User: The target is the FtsK domain of EccC3, a protein of the ESX-3 secretion system of Mycobacterium tuberculosis.

Target sequence: GEPLMFDLKDEAEGGMGPHGLMIGMTGSGKSQTLMSILLSLLTTHSAERLIVIYADFKGEAGADSFRDFPQVVAVISNMAEKKSLADRFADTLRGEVARREMLLREAGRKVQGSAFNSVLEYENAIAAGHSLPPIPTLFVVADEFTLMLADHPEYAELFDYVARKGRSFRIHILFASQTLDVGKIKDIDKNTAYRIGLKVASPSVSR

Starting minibinder, 63 residues: DDEQLKKAAEKVLDFYAEEDIETVVRSLLYMYKRFKKAGDYRLARIFKSLYIYYKRKWRRRRR

Co-folded model of the target and the binder:
């Protein structure tokens, strides 16, 4: 098939879900497309607007090349060989969702007497003049995720959980694979969208 | 700053150019044109500089 089209859309314009799937019909074509997507995001967004976790389950050296960007807060590689690293990745994702839920709850109580339901509502409060720290979009690259799901089927439940919360909490996962596993892909297709809708509402950038 | 951004991008681009410098050059041209059309002339200049550098590198490899 054709390489996937990466389409960044305003959340308010009804973009498809917050997560994307990229499948490379040739291995080098997928890697180059991923490089292009990440460089575009990293050059157009500050760390206040975007943070990146790169999870590379086979330990390819390409992930390390991104570490000099301040938005890249973690590179977790070689998880196929070390279960503790895979568990740490899963715990990091669960923790980030919980942290964002707490931030929305506390800020909502302060501003409106009840929890905010989304980062969009939180950002609207910043635009209205409330003093709240920014919440960056979390962009997670899960490279070779089909291999991880084969070794750790419990991660399917985690990714489903993040898919349900991701739009509200500005957590976006790009699932990337160099191979197509029709059975595993079918389950993921039912639970995630093909396109990533990234909206970064920028409160006035102050220096 | 712009120099640090360019150096970080070069580290990434060097890695990917080892396998497929033609695609790296094409991606850089696309990014340059996209930023120029969007009016982000700072980023357009950075990616134009990167494009010229890697295009020259690609031509040397073909000789």
């Amino acid at each position: 098939g054709e390489p996937l089209m990466f389409d960044l859309k305003d959340e308010a314009e009804g973009g498809m879900g917050p997560h994307g799937l990229m499948i490379g019909m040739t291995g080098s074509g997928k890697s180059q497309t991923l490089m292009s997507i990440l460089l575009s995001l990293l050059t157009t967004h500050s760390a206040e607007r975007l943070i990146v976790i790169y999870a590379d389950f086979k330990g390819e050296a390409g992930a390390d090349s991104f570490r000099d960007f301040p938005q890249v807060v973690a590179v977790i590689s070689n998880m196929a060989e070390k279960k503790s690293l895979a568990d740490r990745f899963a715990d990091t994702l669960r923790g980030e969702v919980a942290r964002r839920e707490m931030l929305l709850r506390e800020a909502g109580r302060k501003v409106q007497g009840s929890a905010f339901n989304s980062v969009l509502e939180y950002e609207n409060a910043i635009a209205a003049g409330h003093s709240l720290p920014p919440i960056p979009t979390l962009f997670v690259v899960a490279d070779e995720f089909t291999l991880m799901l084969a070794d750790h089927p419990e991660y399917a439940e985690l990714f489903d959980y993040v898919a349900r919360k991701g739009r509200s909490f500005r957590i976006h996962i790009l699932f990337a694979s160099q191979t197509l596993d029709v059975g595993k892909i079918k389950d993921i297709d039912k639970n995630t969208a093909y396109r990533i809708g990234l909206k970064v509402a920028s409160p006035s950038v102050s220096r | 700053d712009d120099e640090q951004l360019k150096k970080a991008a070069e580290k990434v681009l060097d890695f990917y150019a080892e396998e497929d410098i033609e695609t790296v050059v094409r991606s850089l041209l696309y990014m340059y044109k996209r930023f120029k059309k969007a009016g982000d002339y700072r980023l357009a200049r950075i990616f134009k500089s990167l494009y010229i550098y890697y295009k020259r590198k690609w031509r040397r490899r073909r000789r």

What is the site like?

Expert: The target's helices present nonpolar Met35, Leu39 and Phe66 among polar residues such as Gln32, Thr43 and Ser65, and an adjoining loop carries Asp68, Phe69 and Pro70. Every structure and outcome discussed here is computed, and none is measured.

User: Would changing the binder's Val12 to Tyr in helix 1 and Arg34 to Gln in helix 2 help or hurt the interaction?

Expert: The starting design has no reliable pose on the target, so its contacts are unknown. The pair is predicted to hurt, and the variant has no reliable pose either.

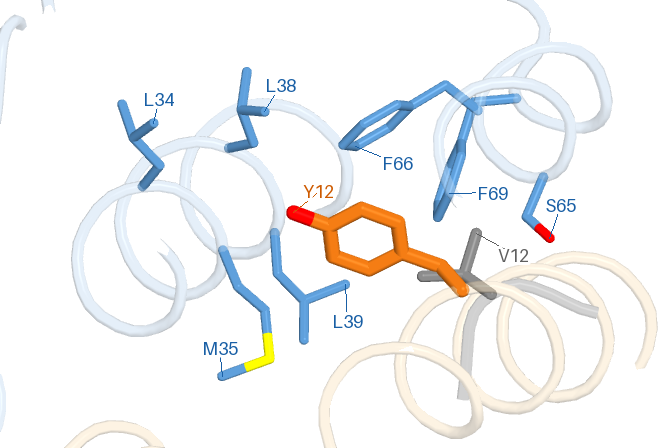
Val12 to Tyr, with the old side chain gray, the new one orange, and target residues including Met35, Leu39 and Phe66 blue. These views use one predicted model apiece and draw its polar contacts as dashes; the text goes by what most predictions agree on, which may be fewer bonds.

User: Is Ala9 to Phe in helix 1, with Val24 to Met in helix 2, an improvement on the running best?

Expert: No, it is a predicted step backward. Both side chains gain nonpolar bulk, but no convincing placement emerges.

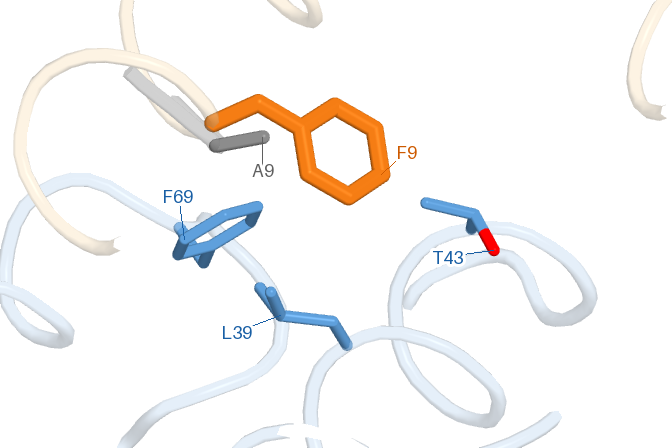
Ala9 to Phe, with target Leu39, Thr43 and Phe69.

User: Do Leu5 to Val and Lys11 to Ala, both in helix 1, make the binder stick better?

Expert: No, predicted binding worsens. Both side chains shorten and a positive charge goes, but the pose is too uncertain to show what matters.

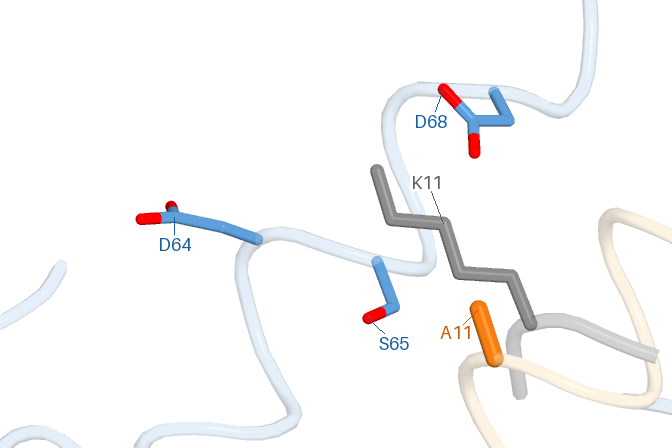
Lys11 to Ala, with target Asp64, Ser65 and Asp68.

User: Does Leu5 to Ile, with Phe35 to Gln in helix 2, retain, exceed or fall short of the running best's binding?

Expert: It is predicted to fall short, still without a clear pose. Isoleucine generally suits helices less than leucine, and glutamine removes an aromatic ring, so either could contribute.

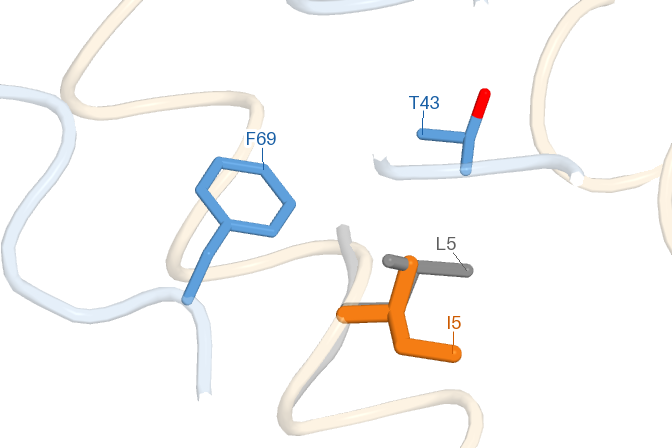
Leu5 to Ile, with target Thr43 and Phe69.

User: Would Ala9 to Asn with Arg34 to Ser help or hurt?

Expert: Hurt, according to the prediction. Both new residues are small and polar, and there are no dependable contacts to explain the result.

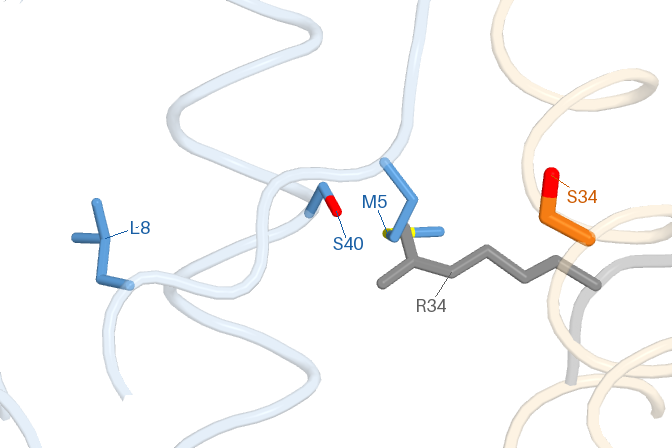
Arg34 to Ser, with target Met5, Leu8 and Ser40.

User: Is Phe15 to Leu in helix 1, with Thr23 to Gln and Phe35 to Gln in helix 2, an improvement?

Expert: No, it is a computed step backward. The binder gives up two aromatic rings, and its placement stays unresolved.

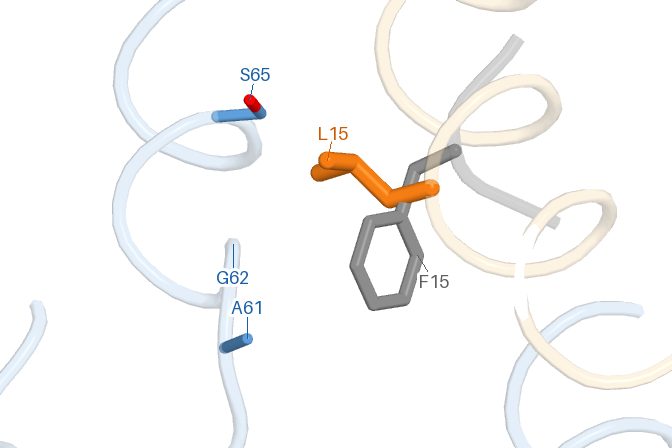
Phe15 to Leu, with target Ala61, Gly62 and Ser65.

User: Do Ala9 to Leu, Leu13 to Gly and Phe15 to Lys make it stick better?

Expert: No, binding is expected to worsen. Glycine may loosen helix 1, though no trustworthy pose is available to explain the loss.

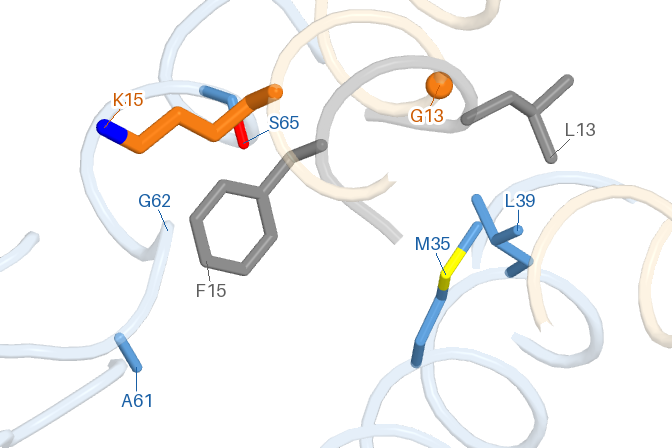
Phe15 to Lys and Leu13 to Gly, with target Met35, Leu39 and Ser65.

User: Does Leu13 to Phe with Tyr16 to Phe, both in helix 1, retain, exceed or fall short of the running best's binding?

Expert: It falls short in the prediction, again with no contacts to interpret. The starting design is still the running best.

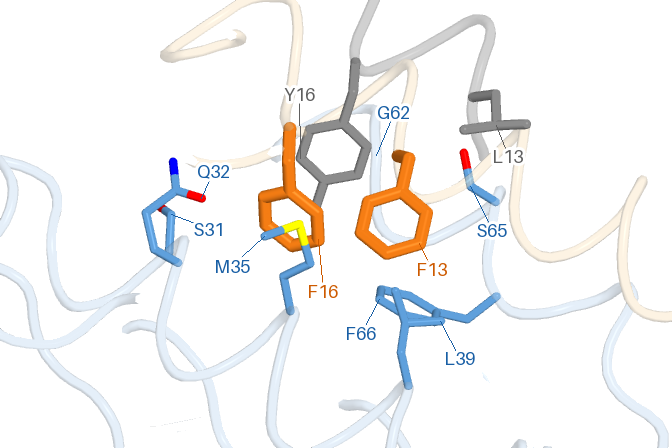
Tyr16 to Phe and Leu13 to Phe, with target Gln32, Met35, Leu39 and Phe66.

User: Would Ala8 to Arg in helix 1 with Tyr30 to Phe in helix 2 help or hurt?

Expert: Help, by a large predicted margin, and both substitutions enter the running best. A defined pose appears: Arg8 hydrogen-bonds to the backbone of target Asp68 and lies against the loop's Asp68, Phe69 and Pro70, while Phe30 touches target Glu2. Arginine's long chain and hydrogen-bonding tip plausibly grip a loop that alanine cannot reach, although the two substitutions are not tested separately.

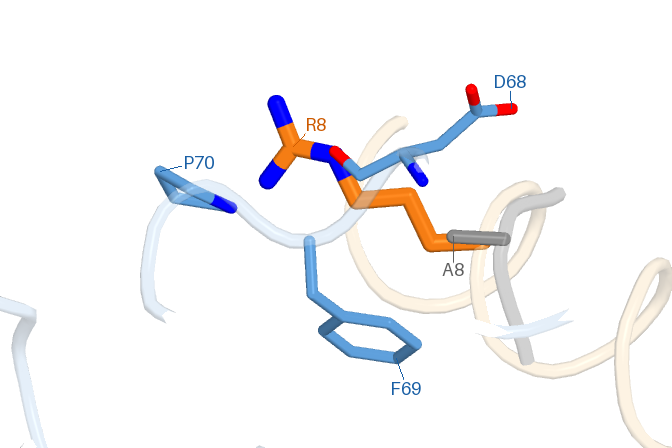
Ala8 to Arg, with target Asp68, Phe69 and Pro70.

User: Is Tyr16 to Phe with Arg34 to Asn an improvement on that design?

Expert: Tyr16 rests against target Ser31, Gln32, Met35 and Phe66. It hydrogen-bonds to the backbone of target Ala61 and, through its own backbone, to target Gln32. Arg34 touches target Met5. The variant is a predicted step backward.

Phe16 keeps everything except the Ala61 bond, Asn34 still meets target Met5, and binder Phe30 moves from target Glu2 to Pro3 and Leu4. Losing the hydroxyl may cost something here, but Asn34 could equally be responsible.

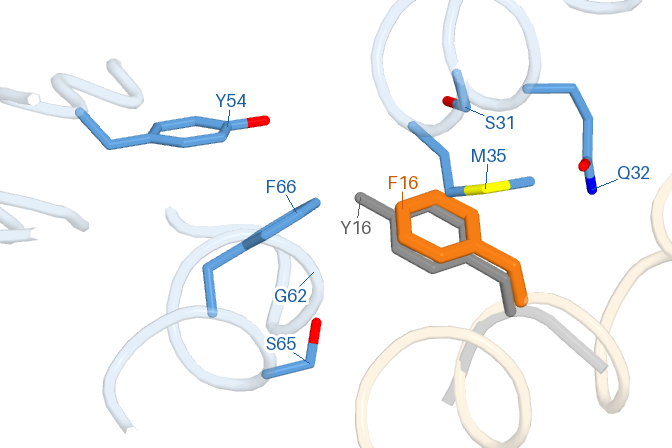
Tyr16 to Phe, with target Ser31, Gln32, Met35 and Phe66.

User: Do Arg8 to Tyr and Val12 to Trp make the binder stick better?

Expert: Arg8 holds the target's Asp68 loop, and Val12 sits against target Ser65 and Phe66. Replacing them makes predicted binding far worse, and the pose becomes uncertain. Tyrosine may fail to reproduce arginine's grip, and tryptophan may be too large for valine's space.

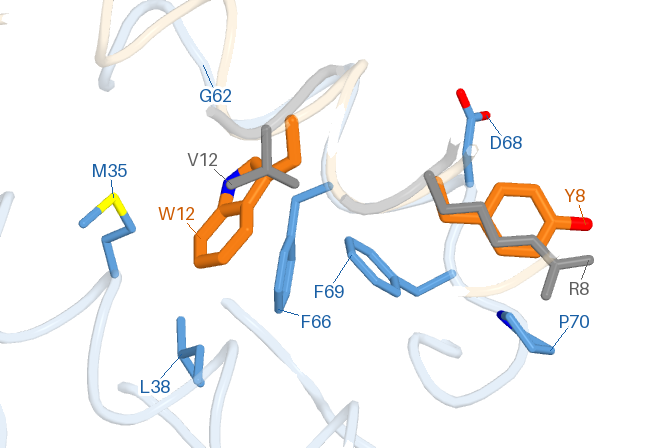
Val12 to Trp and Arg8 to Tyr, with target Phe66, Asp68, Phe69 and Pro70.

User: With Ala9 to Ile, Tyr16 to Phe and Arg34 to Ser, does the variant retain, exceed or fall short of the running best's binding?

Expert: Ala9 only grazes target Leu39 and Phe69, Tyr16 has the packing and hydrogen bonds just described, and Arg34 meets target Met5. The variant is predicted to exceed the running best, so all three substitutions carry forward.

Ile9 presses on target Leu39 and Thr43. Phe16 keeps target Ser31, Met35 and Phe66 without the hydrogen bonds, and Ser34 makes no lasting contact. Target Leu39 also gains binder Val12 and Met31 as neighbours, in place of Leu13 and Phe47. Fuller nonpolar packing by Ile9 is a plausible reason, but it is not isolated. Phe16 appears in both winning and losing variants, so its own effect is unclear.

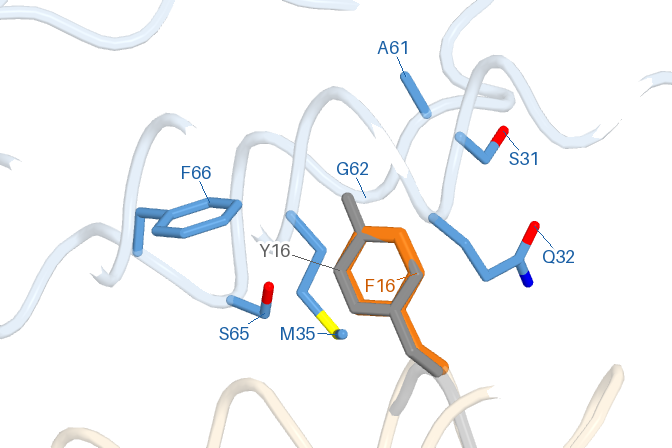
Tyr16 to Phe, with target Ser31, Met35, Ala61 and Phe66.

User: Would Arg8 to Val, Val12 to Ile and Phe30 to Ile help or hurt?

Expert: On the target, Arg8 holds the Asp68 loop, Val12 touches Leu39, Ser65 and Phe66, and Phe30 now meets Pro3. The substitutions are predicted to hurt badly, leaving no dependable pose. Valine lacks arginine's reach and side-chain hydrogen bonding, which may explain part of the loss.

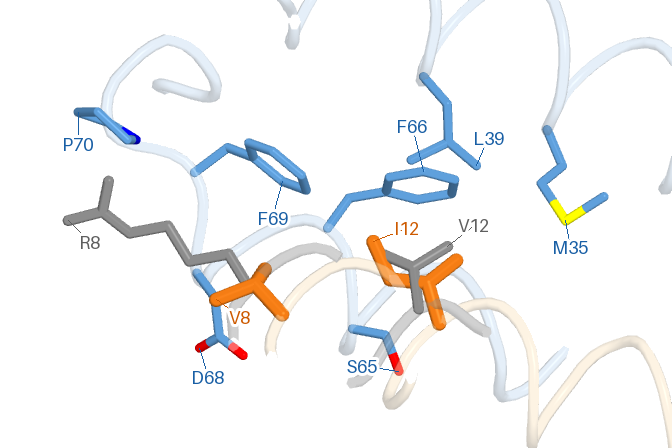
Val12 to Ile and Arg8 to Val, with target Leu39, Phe66, Asp68 and Phe69.

User: Is Arg8 to Gln with Ile9 to Asp an improvement?

Expert: Arg8 lies along the target loop, and Ile9 covers target Leu39 and Thr43. This is a large predicted step backward. The binder adopts a different pose, with Gln8 touching only target Phe69 and Asp9 only target Thr43. The loop hydrogen bond is gone, and a carboxylate probably suits the surface around target Leu39 poorly.

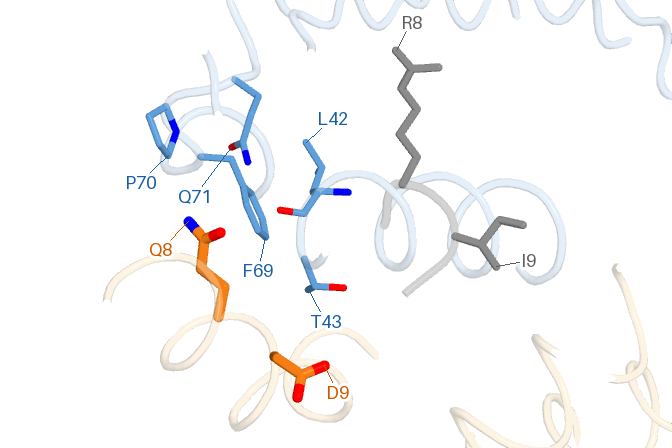
Arg8 to Gln and Ile9 to Asp, with the old binder laid onto the new pose beside target Thr43, Phe69 and Pro70.

User: Do Arg8 to Asn and Val12 to Thr make it stick better?

Expert: Arg8 starts with its loop contacts, and Val12 with target Leu39, Ser65 and Phe66. Modelled binding becomes far worse. Asn8 touches target Asp68 and Phe69 but loses Pro70 and the hydrogen bond. Thr12 keeps valine's neighbours and adds a hydrogen bond to the backbone of target Ser65, and further contacts appear elsewhere. Those gains apparently cannot offset a shorter residue at position 8, a polar one at position 12, or both.

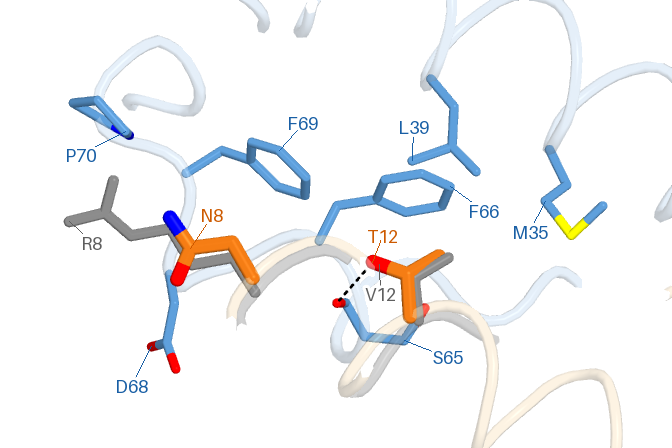
Val12 to Thr and Arg8 to Asn, with target Ser65, Phe66, Asp68 and Phe69.

User: Does Ile9 to His with Val12 to Tyr retain, exceed or fall short of the running best's binding?

Expert: Both old residues touch target Leu39, with Ile9 also on target Thr43 and Val12 on target Ser65 and Phe66. The variant is predicted to fall far short and cannot be placed reliably. Larger, partly polar rings may crowd a closely fitting helix face.

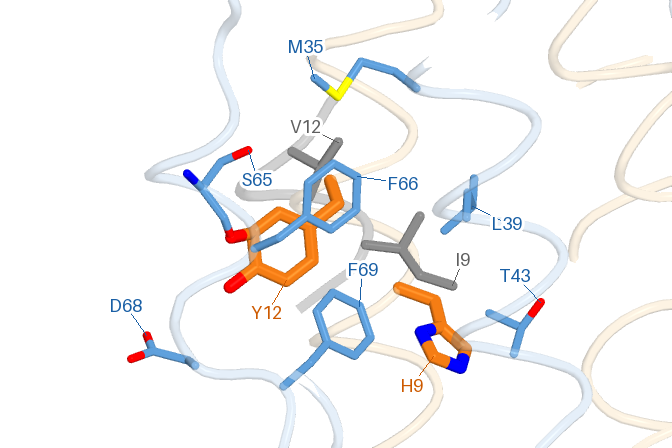
Val12 to Tyr and Ile9 to His, with target Leu39, Thr43, Ser65 and Phe66.

User: Would Met31 to Asn in helix 2 with Phe47 to His in helix 3 help or hurt?

Expert: Met31 leans on target Leu39, and Phe47 on target Thr43. The pair is predicted to hurt greatly, and the defined pose is lost. More polar side chains could weaken this packing or the binder's own core.

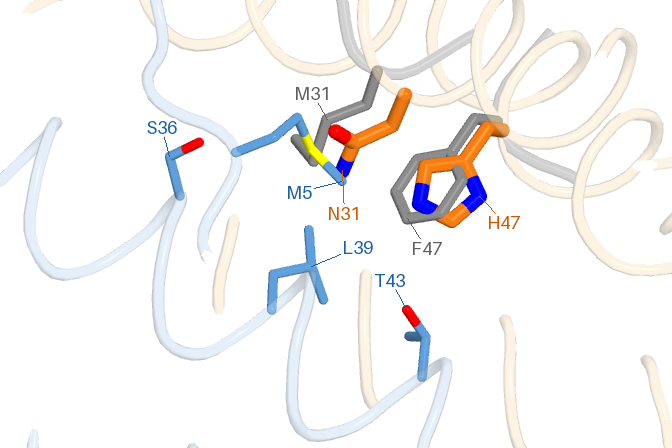
Met31 to Asn and Phe47 to His, with target Ser36, Leu39 and Thr43.

User: Is Ser27 to Val with Met31 to Leu, both in helix 2, an improvement?

Expert: Ser27 just brushes target Met35 and Ser36, while Met31 contacts target Leu39. The variant is a predicted improvement and becomes the running best.

Val27 sits against target Gln32 and Met35, and Leu31 keeps target Leu39. Binder Leu5, Val24 and Phe30 gain target Thr43, Met35 and Ser36 respectively, while binder Val12 loses target Leu39 and binder Leu13 loses target Met35. Valine probably covers the methionine better than serine does while leucine preserves nonpolar contact, but their shares cannot be separated.

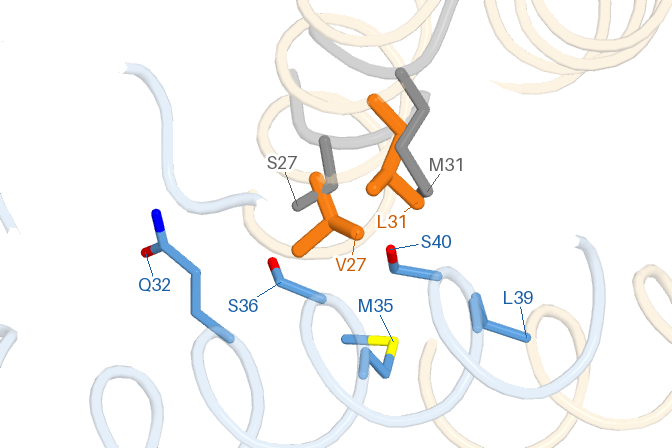
Met31 to Leu and Ser27 to Val, with target Gln32, Met35 and Leu39.

User: Which design is best overall?

Expert: The one combining Ala8 to Arg, Ala9 to Ile, Tyr16 to Phe, Ser27 to Val, Tyr30 to Phe, Met31 to Leu and Arg34 to Ser. It is predicted to be far better than the start, with a confidently modelled interface.

Final sequence: DDEQLKKRIEKVLDFFAEEDIETVVRVLLFLYKSFKKAGDYRLARIFKSLYIYYKRKWRRRRR

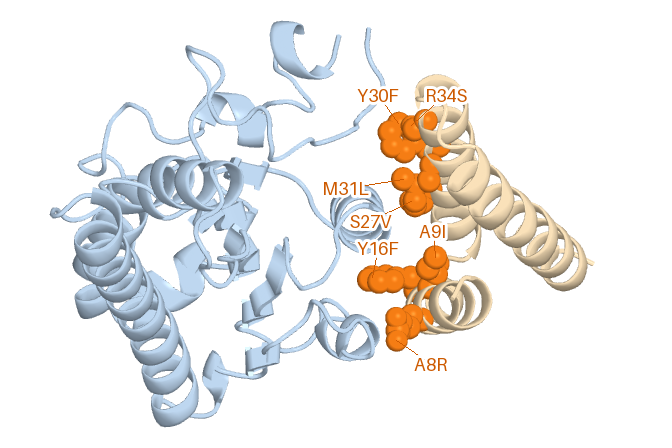
The whole final complex, with the target pale blue, the binder pale orange and side chains that differ from the start as orange spheres.

User: What does this target want from a binder?

Expert: The predictions favor a long hydrogen-bond donor, arginine, at binder position 8 against the target's Asp68, Phe69 and Pro70. Binder Lys11 adds a salt bridge to that aspartate. Along helix 1, they favor aliphatic Ile9 on target Leu39 and Thr43, compact Val12 on target Ser65 and Phe66, and aromatic rings at positions 15 and 16, the first by target Gly62 and Ser65, the second by target Met35 and Phe66.

On helix 2, they favor nonpolar Val24, Val27 and Leu31 over the target's Met35 and Leu39 patch, with Phe30 and Phe35 reaching target Ser36 and Thr44. Binder Leu43 and Phe47 in helix 3 cover target Thr43, while binder position 34 seems to need no contact.

The predictions disfavor replacing Arg8, putting bulky or polar residues at position 12, and putting polar or charged ones at positions 9, 31 and 47. Because every variant combines substitutions, these preferences are inferences, but together they favor a close-fitting nonpolar face with an arginine holding the target's loop.